# Side-chain replacements in a minibinder against the methyltransferase TrmO

Target sequence: MLDRGWINLNQINAKPIGFVKTKLSESMLKKRRYNSDIIIRSEYEHGLKGIEKFSHLNVVFWMNRIHEKERNNLKARPRGRSDMPLIGVFATRSPHRPNPIGLTLVELVRRKKNLLTVKGLDAINGTPILDLKPYDKWDSAKNIRVPNWWSQLADKKND

Starting binder sequence: SDEEEDEELEDDLQELLDALKDYAEEDDLEIIKEKIGKNVFKLIFFVDDDGKKEEIVVTINLKDEDDWDDLQDVYDEIAFIFLTKKYFDN

Structure prediction before any mutation:
């Protein structure tokens, strides 16, 4: 039962199911309030059956602009700030990580065939989409705790 | 400052309109932006969908999130016209 493909856990191949289509700049998209389109490859269109019954989706995408040499950093100061602790990359959402996978919760605005319009996607034009997963109440956690430095960045009225 | 925030919102509005313009060939979409008050703009979209001409008027207060949502709906509708013609031919 163990063939070479199964045993080769050092290489994982993923095929993008679609890509982002938007005319908005990265700075506009980072505000998480504007709509973007996701164009799903036609061979995967049937996988969208029933998706419009969900108001929200998790979009999994590959940040293909991150150069290979930028993916070896396992520690960083958040946002490069000297007043931030030196922490492990997995305690951040930095794109400069071993696998630059993006994960963004979006509102599904509408679907027509293989075209999805979503609100709040922070991926730039042409970004490959790896997967879509519906958002459910089981994905919601209550009474969460984050470090103080994390809260400071989220509450950045001065930036 | 309130002035910096107002300028940022006006820049965001202009970028959104410029992005919409990029979906259309030069003569298929005309956008007129008229400031009619503090943080209040009247937007007129002249859309030519293969000779089928439409005029859409939107008033937006940049401090009103519901107005931004309404503008986004109009943006999507117009962009959809040109995007679907280009990619779906239906």
């Amino acid at each position: 039962m163990l063939d070479r493909g199964w045993i080769n856990l050092n290489q994982i191949n993923a095929k993008p199911i679609g890509f982002v289509k938007t005319k908005l700049s990265e700075s506009m998209l980072k505000k998480r309030r504007y709509n973007s389109d996701i164009i799903i490859r036609s061979e995967y269109e049937h996988g969208l059956k029933g998706i419009e019954k969900f108001s929200h989706l998790n979009v999994v995408f590959w940040m293909n602009r991150i150069h290979e040499k930028e993916r070896n950093n396992l520690k960083a100061r958040p946002r490069g700030r000297s007043d931030m602790p030196l922490i492990g990359v997995f305690a951040t959402r930095s794109p400069h990580r071993p696998n630059p996978i993006g994960l963004t919760l979006v509102e599904l605005v509408r679907r027509k065939k293989n075209l999805l319009t979503v609100k709040g996607l922070d991926a730039i034009n042409g970004t490959p989409i790896l997967d879509l997963k519906p958002y459910d109440k089981w994905d919601s956690a209550k009474n969460i705790r984050v470090p103080n430095w994390w809260s400071q960045l989220a509450d950045k009225k001065n930036d | 400052s309130d002035e910096e925030e107002d300028e940022e919102l006006e820049d965001d509005l202009q970028e959104l309109l410029d992005a919409l313009k990029d979906y259309a060939e030069e003569d298929d979409l005309e956008i007129i932006k008229e400031k009619i008050g503090k943080n209040v703009f009247k937007l007129i979209f002249f859309v030519d969908d293969d000779g089928k001409k439409e005029e859409i008027v939107v008033t937006i207060n940049l401090k009103d999130e519901d107005d931004w949502d309404d503008l986004q709906d109009v943006y999507d509708e117009i962009a959809f016209i040109f995007l679907t013609k280009k990619y779906f031919d239906n």

The target is the tRNA (N6-threonylcarbamoyladenosine(37)-N6)-methyltransferase TrmO, or possibly one domain of it, from unclassified Candidatus Bathyarchaeota. The 90-residue binder meets it with two helices. The first lies along target residues Lys23 to Tyr34, and the second crosses strands carrying Lys21, Asn35, Arg110, Leu115 and Lys119. All structures and effects on binding are computed, not measured.

Each mutant is built on and compared with the reference, the best design so far, initially the starting binder. Replacements are always in the binder.

## His12, Tyr16, Leu19 and Arg72

The first mutant has histidine in place of Asp12, tyrosine in place of Leu16, leucine in place of Ala19 and arginine in place of Gln72. On the target, Asp12 pairs with Lys31, Leu16 and Ala19 flank Leu24, and Gln72 hydrogen-bonds to the Asn35 backbone.

The set seems to hurt predicted binding. No reliable pose emerges, but a lost salt bridge and added bulk are plausible causes.

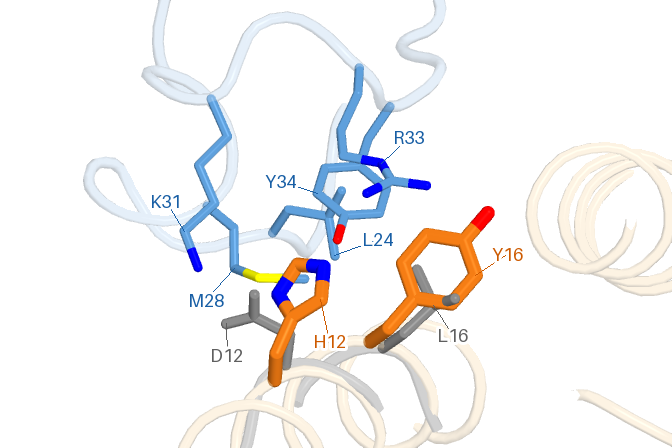
Binder His12 and Tyr16 overlaid on the reference pose near target Leu24, Lys31 and Tyr34, with old side chains gray, new ones orange and target residues blue. Here and below, any dashes link polar atoms that lie close in one sampled model; the text goes by what most predictions agree on, which may be fewer bonds.

## Tyr15, Asp19, Trp69 and His88

Tyrosine takes the place of Glu15, aspartate of Ala19, tryptophan of Asp69 and histidine of Phe88. The old residues respectively hydrogen-bond to target Ser25, touch Lys23 and Leu24, pair with Lys119, and rest on Leu115.

The combination is a predicted loss for binding. Its placement is uncertain, though tryptophan cannot supply the charge that complements target Lys119.

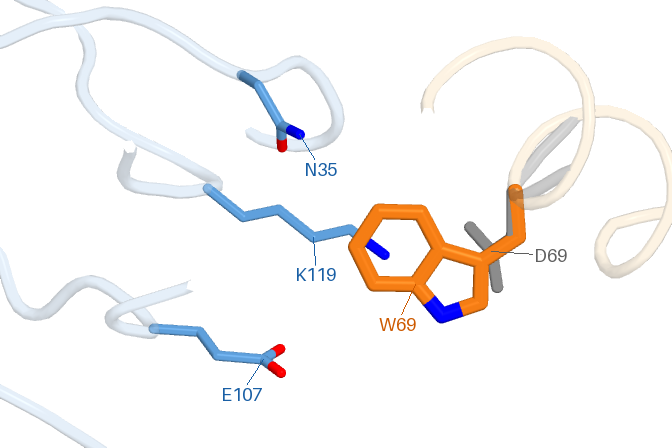
Binder Trp69 overlaid on the reference pose near target Asn35, Glu107 and Lys119.

## Arg8, Leu12 and Asp15

This mutant has arginine in place of Glu8, leucine in place of Asp12 and aspartate in place of Glu15. Glu8 and Asp12 both form salt bridges with target Lys31, while Glu15 bonds to Ser25.

So changed, the binder is expected to attach less firmly, with no clear pose. Target Lys31 loses both acidic partners and may be repelled by the arginine.

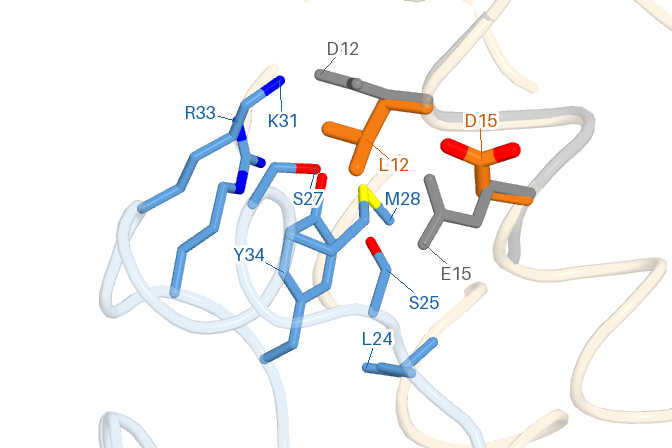
Binder Asp15 and Leu12 overlaid on the reference pose near target Ser25, Met28 and Lys31.

## Asp38, Phe71 and Asn76

Aspartate stands in place of Lys38, phenylalanine in place of Leu71 and asparagine in place of Asp76. Only Asp76 contacts the target steadily, hydrogen-bonding to Asn35 and, through its own backbone, to Arg110.

These replacements disfavor modelled binding, and no dependable complex results. Losing a negative charge near target Arg110 could matter, as could a disturbance of the binder's fold.

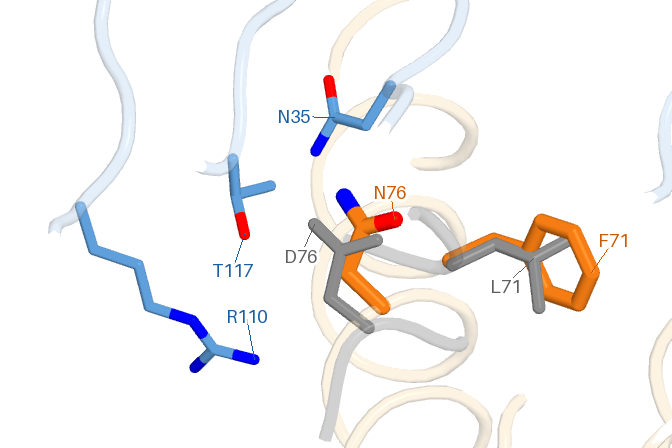
Binder Asn76 and Phe71 overlaid on the reference pose near target Asn35, Arg110 and Thr117.

## Thr16, Glu69 and Val83

Here threonine is in place of Leu16, glutamate in place of Asp69 and valine in place of Leu83. Leu16 lies against target Leu24 and Tyr34, Asp69 pairs with Lys119, and Leu83 covers Lys21 and Leu115.

The target is predicted to be engaged worse than by the reference. The pose is unresolved, but shortening both leucines probably sacrifices nonpolar contact.

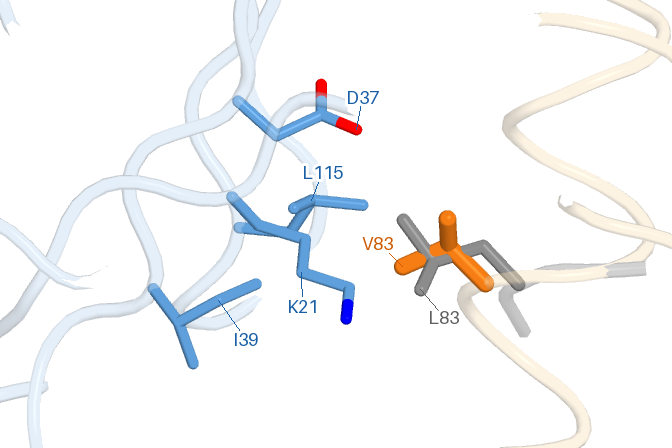
Binder Val83 with target Lys21, Asp37, Ile39 and Leu115.

## Ser15, Asn76 and Asp83

The replacements are serine in place of Glu15, asparagine in place of Asp76 and aspartate in place of Leu83. The originals meet target Ser25, Asn35 and Leu115, respectively.

The computed interaction is weaker than that of the reference, without a settled geometry. Serine may be too short to reach target Ser25, and aspartate is a poor partner for a leucine.

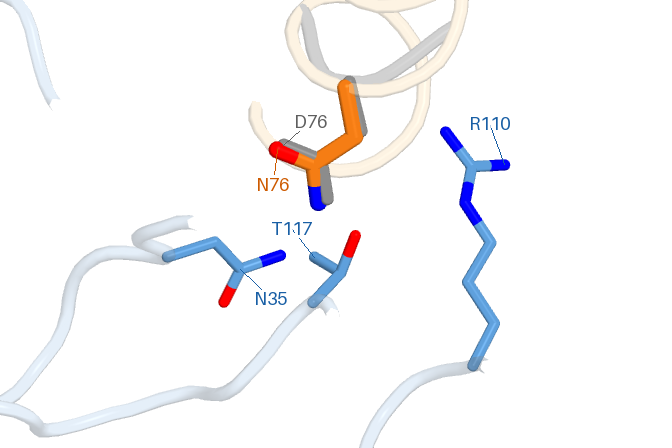
Binder Asn76 overlaid on the reference pose near target Asn35, Arg110 and Thr117.

## Tyr15, Phe68 and Phe75

Tyrosine appears in place of Glu15, and phenylalanine in place of both Trp68 and Tyr75. Glu15 bonds to target Ser25, Trp68 leans on Tyr34, and Tyr75 only grazes Lys23 and Leu24.

These changes appear to hurt predicted binding. No trustworthy pose is found, though a smaller ring at position 68 may cover target Tyr34 less well.

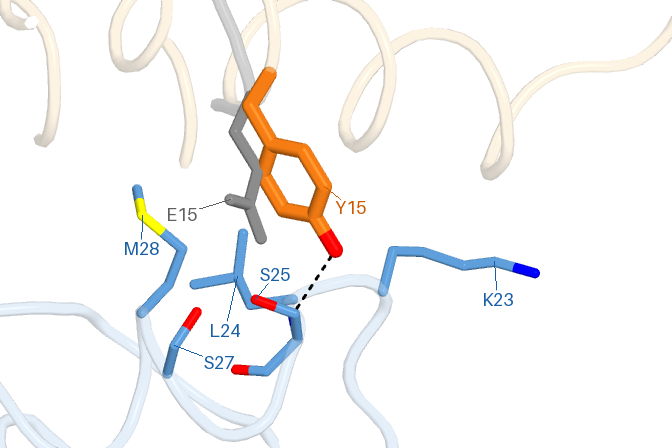
Binder Tyr15 with target Leu24, Ser25 and Met28.

## Tyr15, Gly19, Val80 and Leu88

This mutant carries tyrosine in place of Glu15, glycine in place of Ala19, valine in place of Phe80 and leucine in place of Phe88. Glu15 and Ala19 face the target's Lys23–Ser25 loop. Both phenylalanines touch target Leu115, and Phe80 also reaches Arg110 and Lys112.

The result is a computed loss for binding, with the pose undetermined. Glycine may loosen the first helix, and tyrosine probably cannot reproduce the bonds to target Ser25.

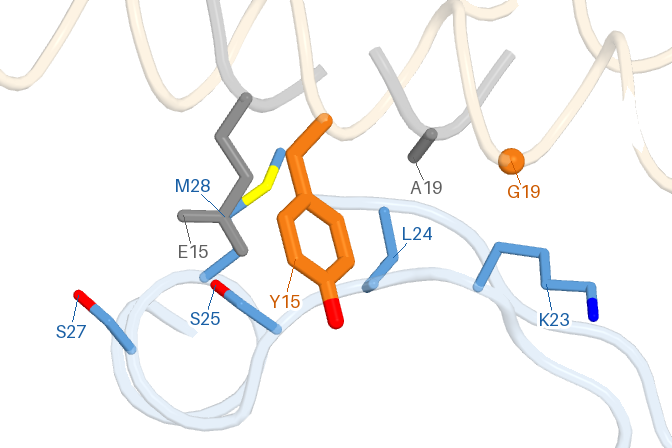
Binder Tyr15 and Gly19 with target Lys23, Leu24, Ser25 and Met28.

## Lys54, Ser76 and Asn80

Lysine is in place of Glu54, serine in place of Asp76 and asparagine in place of Phe80. Glu54, on a strand, has no lasting target contact. Asp76 bonds to target Asn35 and Arg110, and Phe80 lies against Arg110, Lys112 and Leu115.

Carrying these, the binder is predicted to attach far more firmly, and this mutant becomes the reference. Ser76 keeps a hydrogen bond to target Asn35, and binder Gln72 adds one from its backbone. Asn80 still touches target Leu115 and now hydrogen-bonds to Asp37 and Thr117, while Lys54 makes no steady contact. A compact amide probably suits these polar strand residues better than a ring, although no replacement is tested alone.

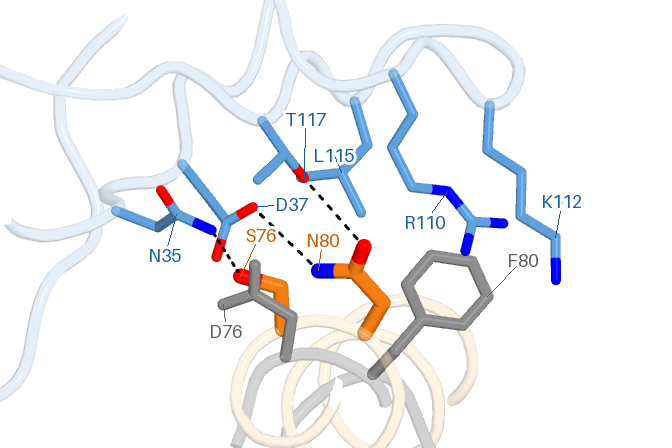
Binder Asn80 and Ser76 with target Asn35, Asp37, Leu115 and Thr117.

## Thr15, Ile69 and Glu84

Threonine goes in place of Glu15, isoleucine in place of Asp69 and glutamate in place of Thr84. Glu15 bonds to the side chain and backbone of target Ser25, Asp69 pairs with Lys119, and Thr84 brushes Lys112 and Leu115.

The set strongly disfavors predicted binding. Thr15 retains only contact with target Met28, and Ile69 scarcely reaches Lys119. Glu84 gains a salt bridge to target Lys112, apparently too little to offset the lost polar bonds.

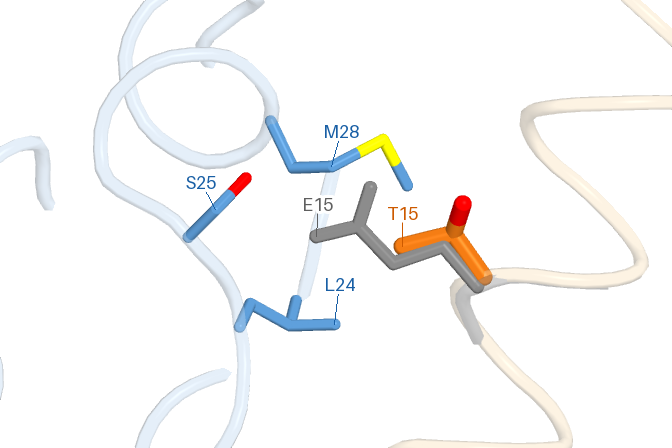
Binder Thr15 with target Leu24, Ser25 and Met28.

## Asp25, Arg63 and Ala80

This mutant has aspartate in place of Glu25, arginine in place of Lys63 and alanine in place of Asn80. The first two sit in loops without steady target contact, whereas Asn80 bonds to target Asp37 and Thr117.

Modelled engagement of the target is much worse than with the reference. None of the new residues holds a contact. Since the loop changes are conservative, loss of the Asn80 hydrogen bonds is the likeliest cause.

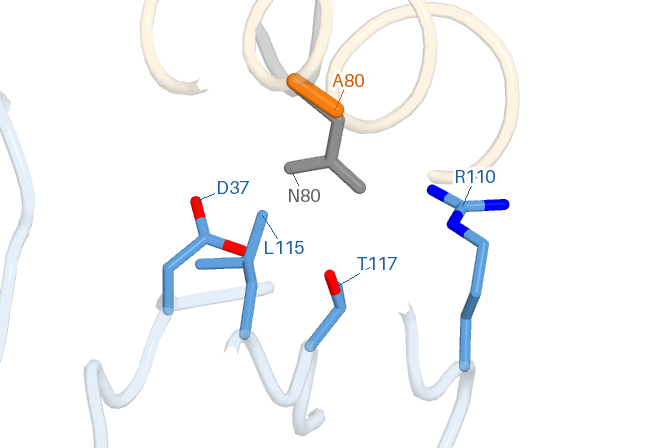
Binder Ala80 with target Asp37, Leu115 and Thr117.

## Met8, Gln15, Met19 and Asn88

Methionine is in place of both Glu8 and Ala19, glutamine in place of Glu15 and asparagine in place of Phe88. On the target, Glu8 pairs with Lys31, Ala19 and Glu15 meet the Lys23–Ser25 loop, and Phe88 rests on Asn114 and Leu115.

The predicted interaction is far weaker than that of the reference, and the pose is unreliable. Removing two acids from the first helix plausibly reduces attraction to this lysine-rich surface.

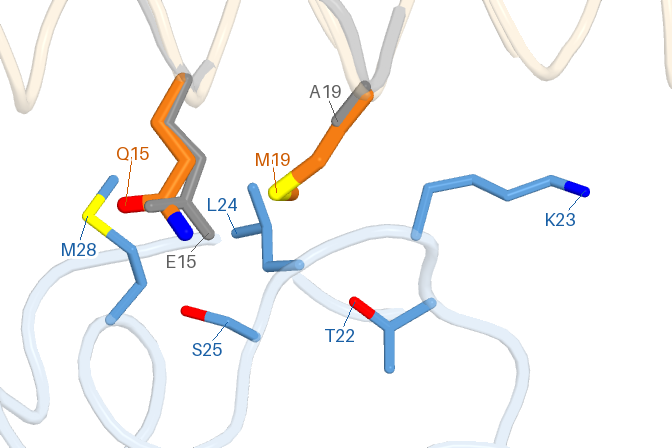
Binder Gln15 and Met19 overlaid on the reference pose near target Lys23, Leu24 and Ser25.

## Glu66, Asn76, Leu80 and Glu84

Glutamate takes the place of Asp66 and Thr84, asparagine of Ser76 and leucine of Asn80. Asp66 and Thr84 contribute little contact, while Ser76 and Asn80 bond to target Asn35, Asp37 and Thr117.

These replacements seem to hurt computed binding badly. No credible pose is obtained, but leucine cannot make the side-chain hydrogen bonds of Asn80.

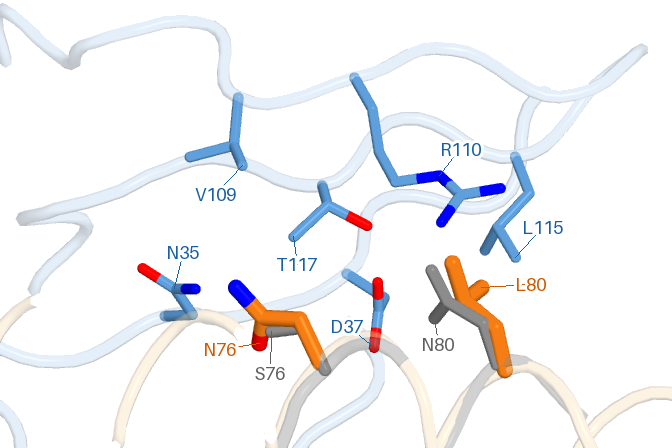
Binder Leu80 and Asn76 overlaid on the reference pose near target Asn35, Asp37 and Thr117.

## Phe16, Leu65, Glu80 and Val83

The mutant has phenylalanine in place of Leu16, leucine in place of Glu65, glutamate in place of Asn80 and valine in place of Leu83. Leu16 touches target Leu24, Glu65 skims Arg33, and Asn80 and Leu83 both meet Asp37 and Leu115.

This is a large predicted loss for binding, with no well-defined pose. Glu80 would bring a negative charge close to target Asp37, which may repel it.

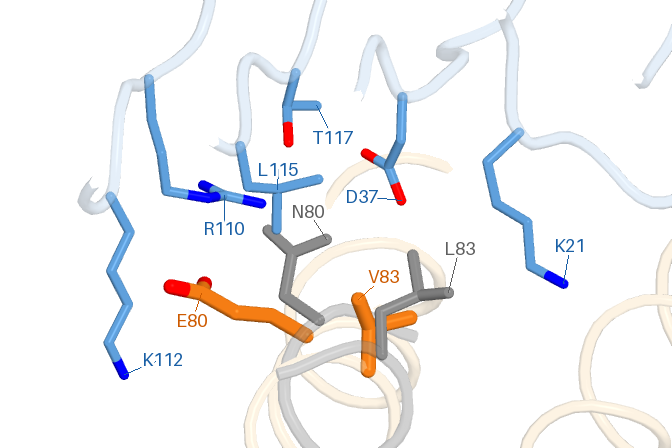
Binder Glu80 and Val83 with target Lys21, Asp37 and Leu115.

## Ser22, Met72, Ile83 and Glu86

Serine is in place of Asp22, methionine in place of Gln72, isoleucine in place of Leu83 and glutamate in place of Lys86. Asp22 touches target Lys23, Gln72 meets Tyr34 and Asn35, and Leu83 covers Lys21, Asp37 and Leu115. Lys86 sits near the like-charged target Lys21.

This binder is expected to attach more firmly and becomes the reference. Glu86 forms a salt bridge with target Lys21, against which binder Tyr23 and Tyr87 now pack, and Tyr23 also bonds to the target's Lys23 backbone. Met72 and Ile83 keep their predecessors' packing partners, while Ser22 largely withdraws. Turning repulsion into attraction is the most plausible, though not isolated, source of the gain.

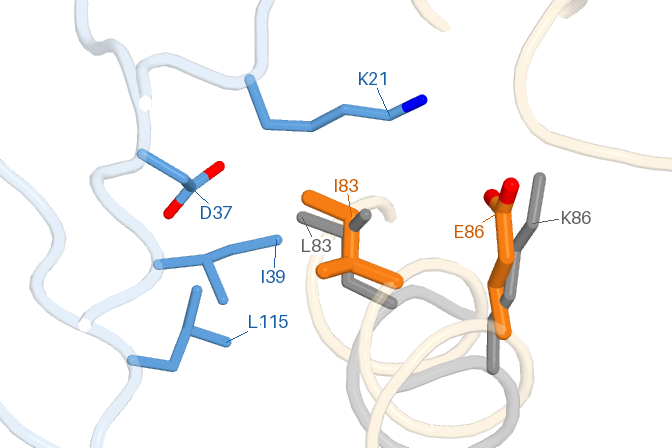
Binder Ile83 and Glu86 with target Lys21, Asp37, Ile39 and Leu115.

## Glu12, Glu72 and Phe75

Glutamate stands in place of both Asp12 and Met72, and phenylalanine in place of Tyr75. Asp12 meets target Met28 and Lys31, Met72 lies on Tyr34 and bonds to Asn35 through its own backbone, and Tyr75 grazes Lys23 and Leu24.

Together they strongly disfavor modelled binding. Glu12 adds bonds to target Arg33 and Tyr34, Glu72 bonds to the Asn35 backbone instead, and Phe75 remains marginal. However, binder Glu8, Leu16 and Tyr23 lose contact with target Lys31, Leu24 and Lys21, respectively. The first helix may have shifted, but the contacts do not fully explain so large a loss.

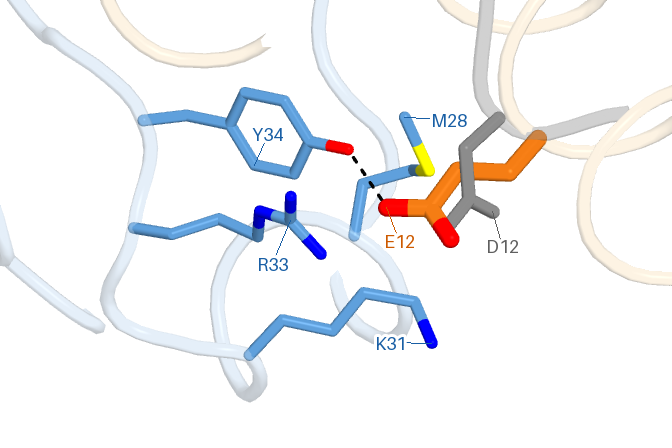
Binder Glu12 with target Met28, Lys31, Arg33 and Tyr34.

## Gln19, Tyr68 and Trp69

Glutamine is in place of Ala19, tyrosine in place of Trp68 and tryptophan in place of Asp69. Ala19 touches target Lys23, Trp68 lies on Arg33 and Tyr34, and Asp69 pairs with Lys119.

The target is predicted to be engaged far worse than by the reference. The pose is doubtful, but the salt bridge to target Lys119 is no longer possible, and glutamine may crowd the Lys23 loop.

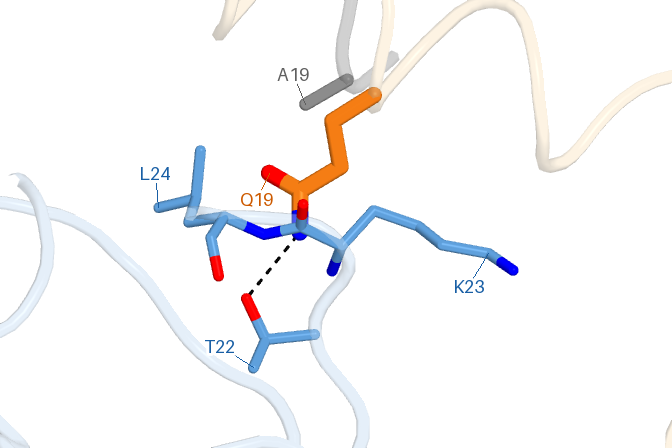
Binder Gln19 with target Thr22, Lys23 and Leu24.

## The resulting design and what the target favors

The best design carries Ser22, Lys54, Met72, Ser76, Asn80, Ile83 and Glu86. It is predicted to bind far better than the starting binder, with a confidently modelled interface.

Final binder sequence: SDEEEDEELEDDLQELLDALKSYAEEDDLEIIKEKIGKNVFKLIFFVDDDGKKKEIVVTINLKDEDDWDDLMDVYSEIANIFITKEYFDN

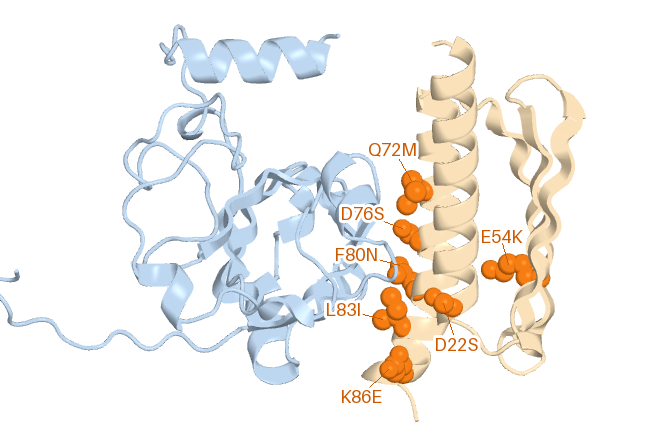
The final complex, with the target pale blue, the binder pale orange and side chains that differ from the start as orange spheres.

Because replacements come in groups, preferences at single positions are inferences. The predictions favor acids facing the target's lysines: Glu8 and Asp12 at Lys31, Asp69 at Lys119 and Glu86 at Lys21. They also favor keeping binder Glu15 to hydrogen-bond with target Ser25.

Over the target's strands, small neutral polar side chains are preferred, with Ser76 bonding to Asn35 and Asn80 to Asp37, Arg110 and Thr117. Nonpolar packing surrounds these bonds. Binder Leu16, Ala19 and Tyr23 line the target's Lys21–Leu24 stretch, Trp68 and Met72 cover Tyr34, Ile83 and Phe88 cover Leu115, and Tyr87 lies on Phe19, Lys21 and Ile39.

The predictions argue against a nonpolar or acidic residue at binder position 80, a positive charge at 86, and replacing Glu15, Ala19 or Asp69. They also caution against new salt bridges that come at the expense of established contacts.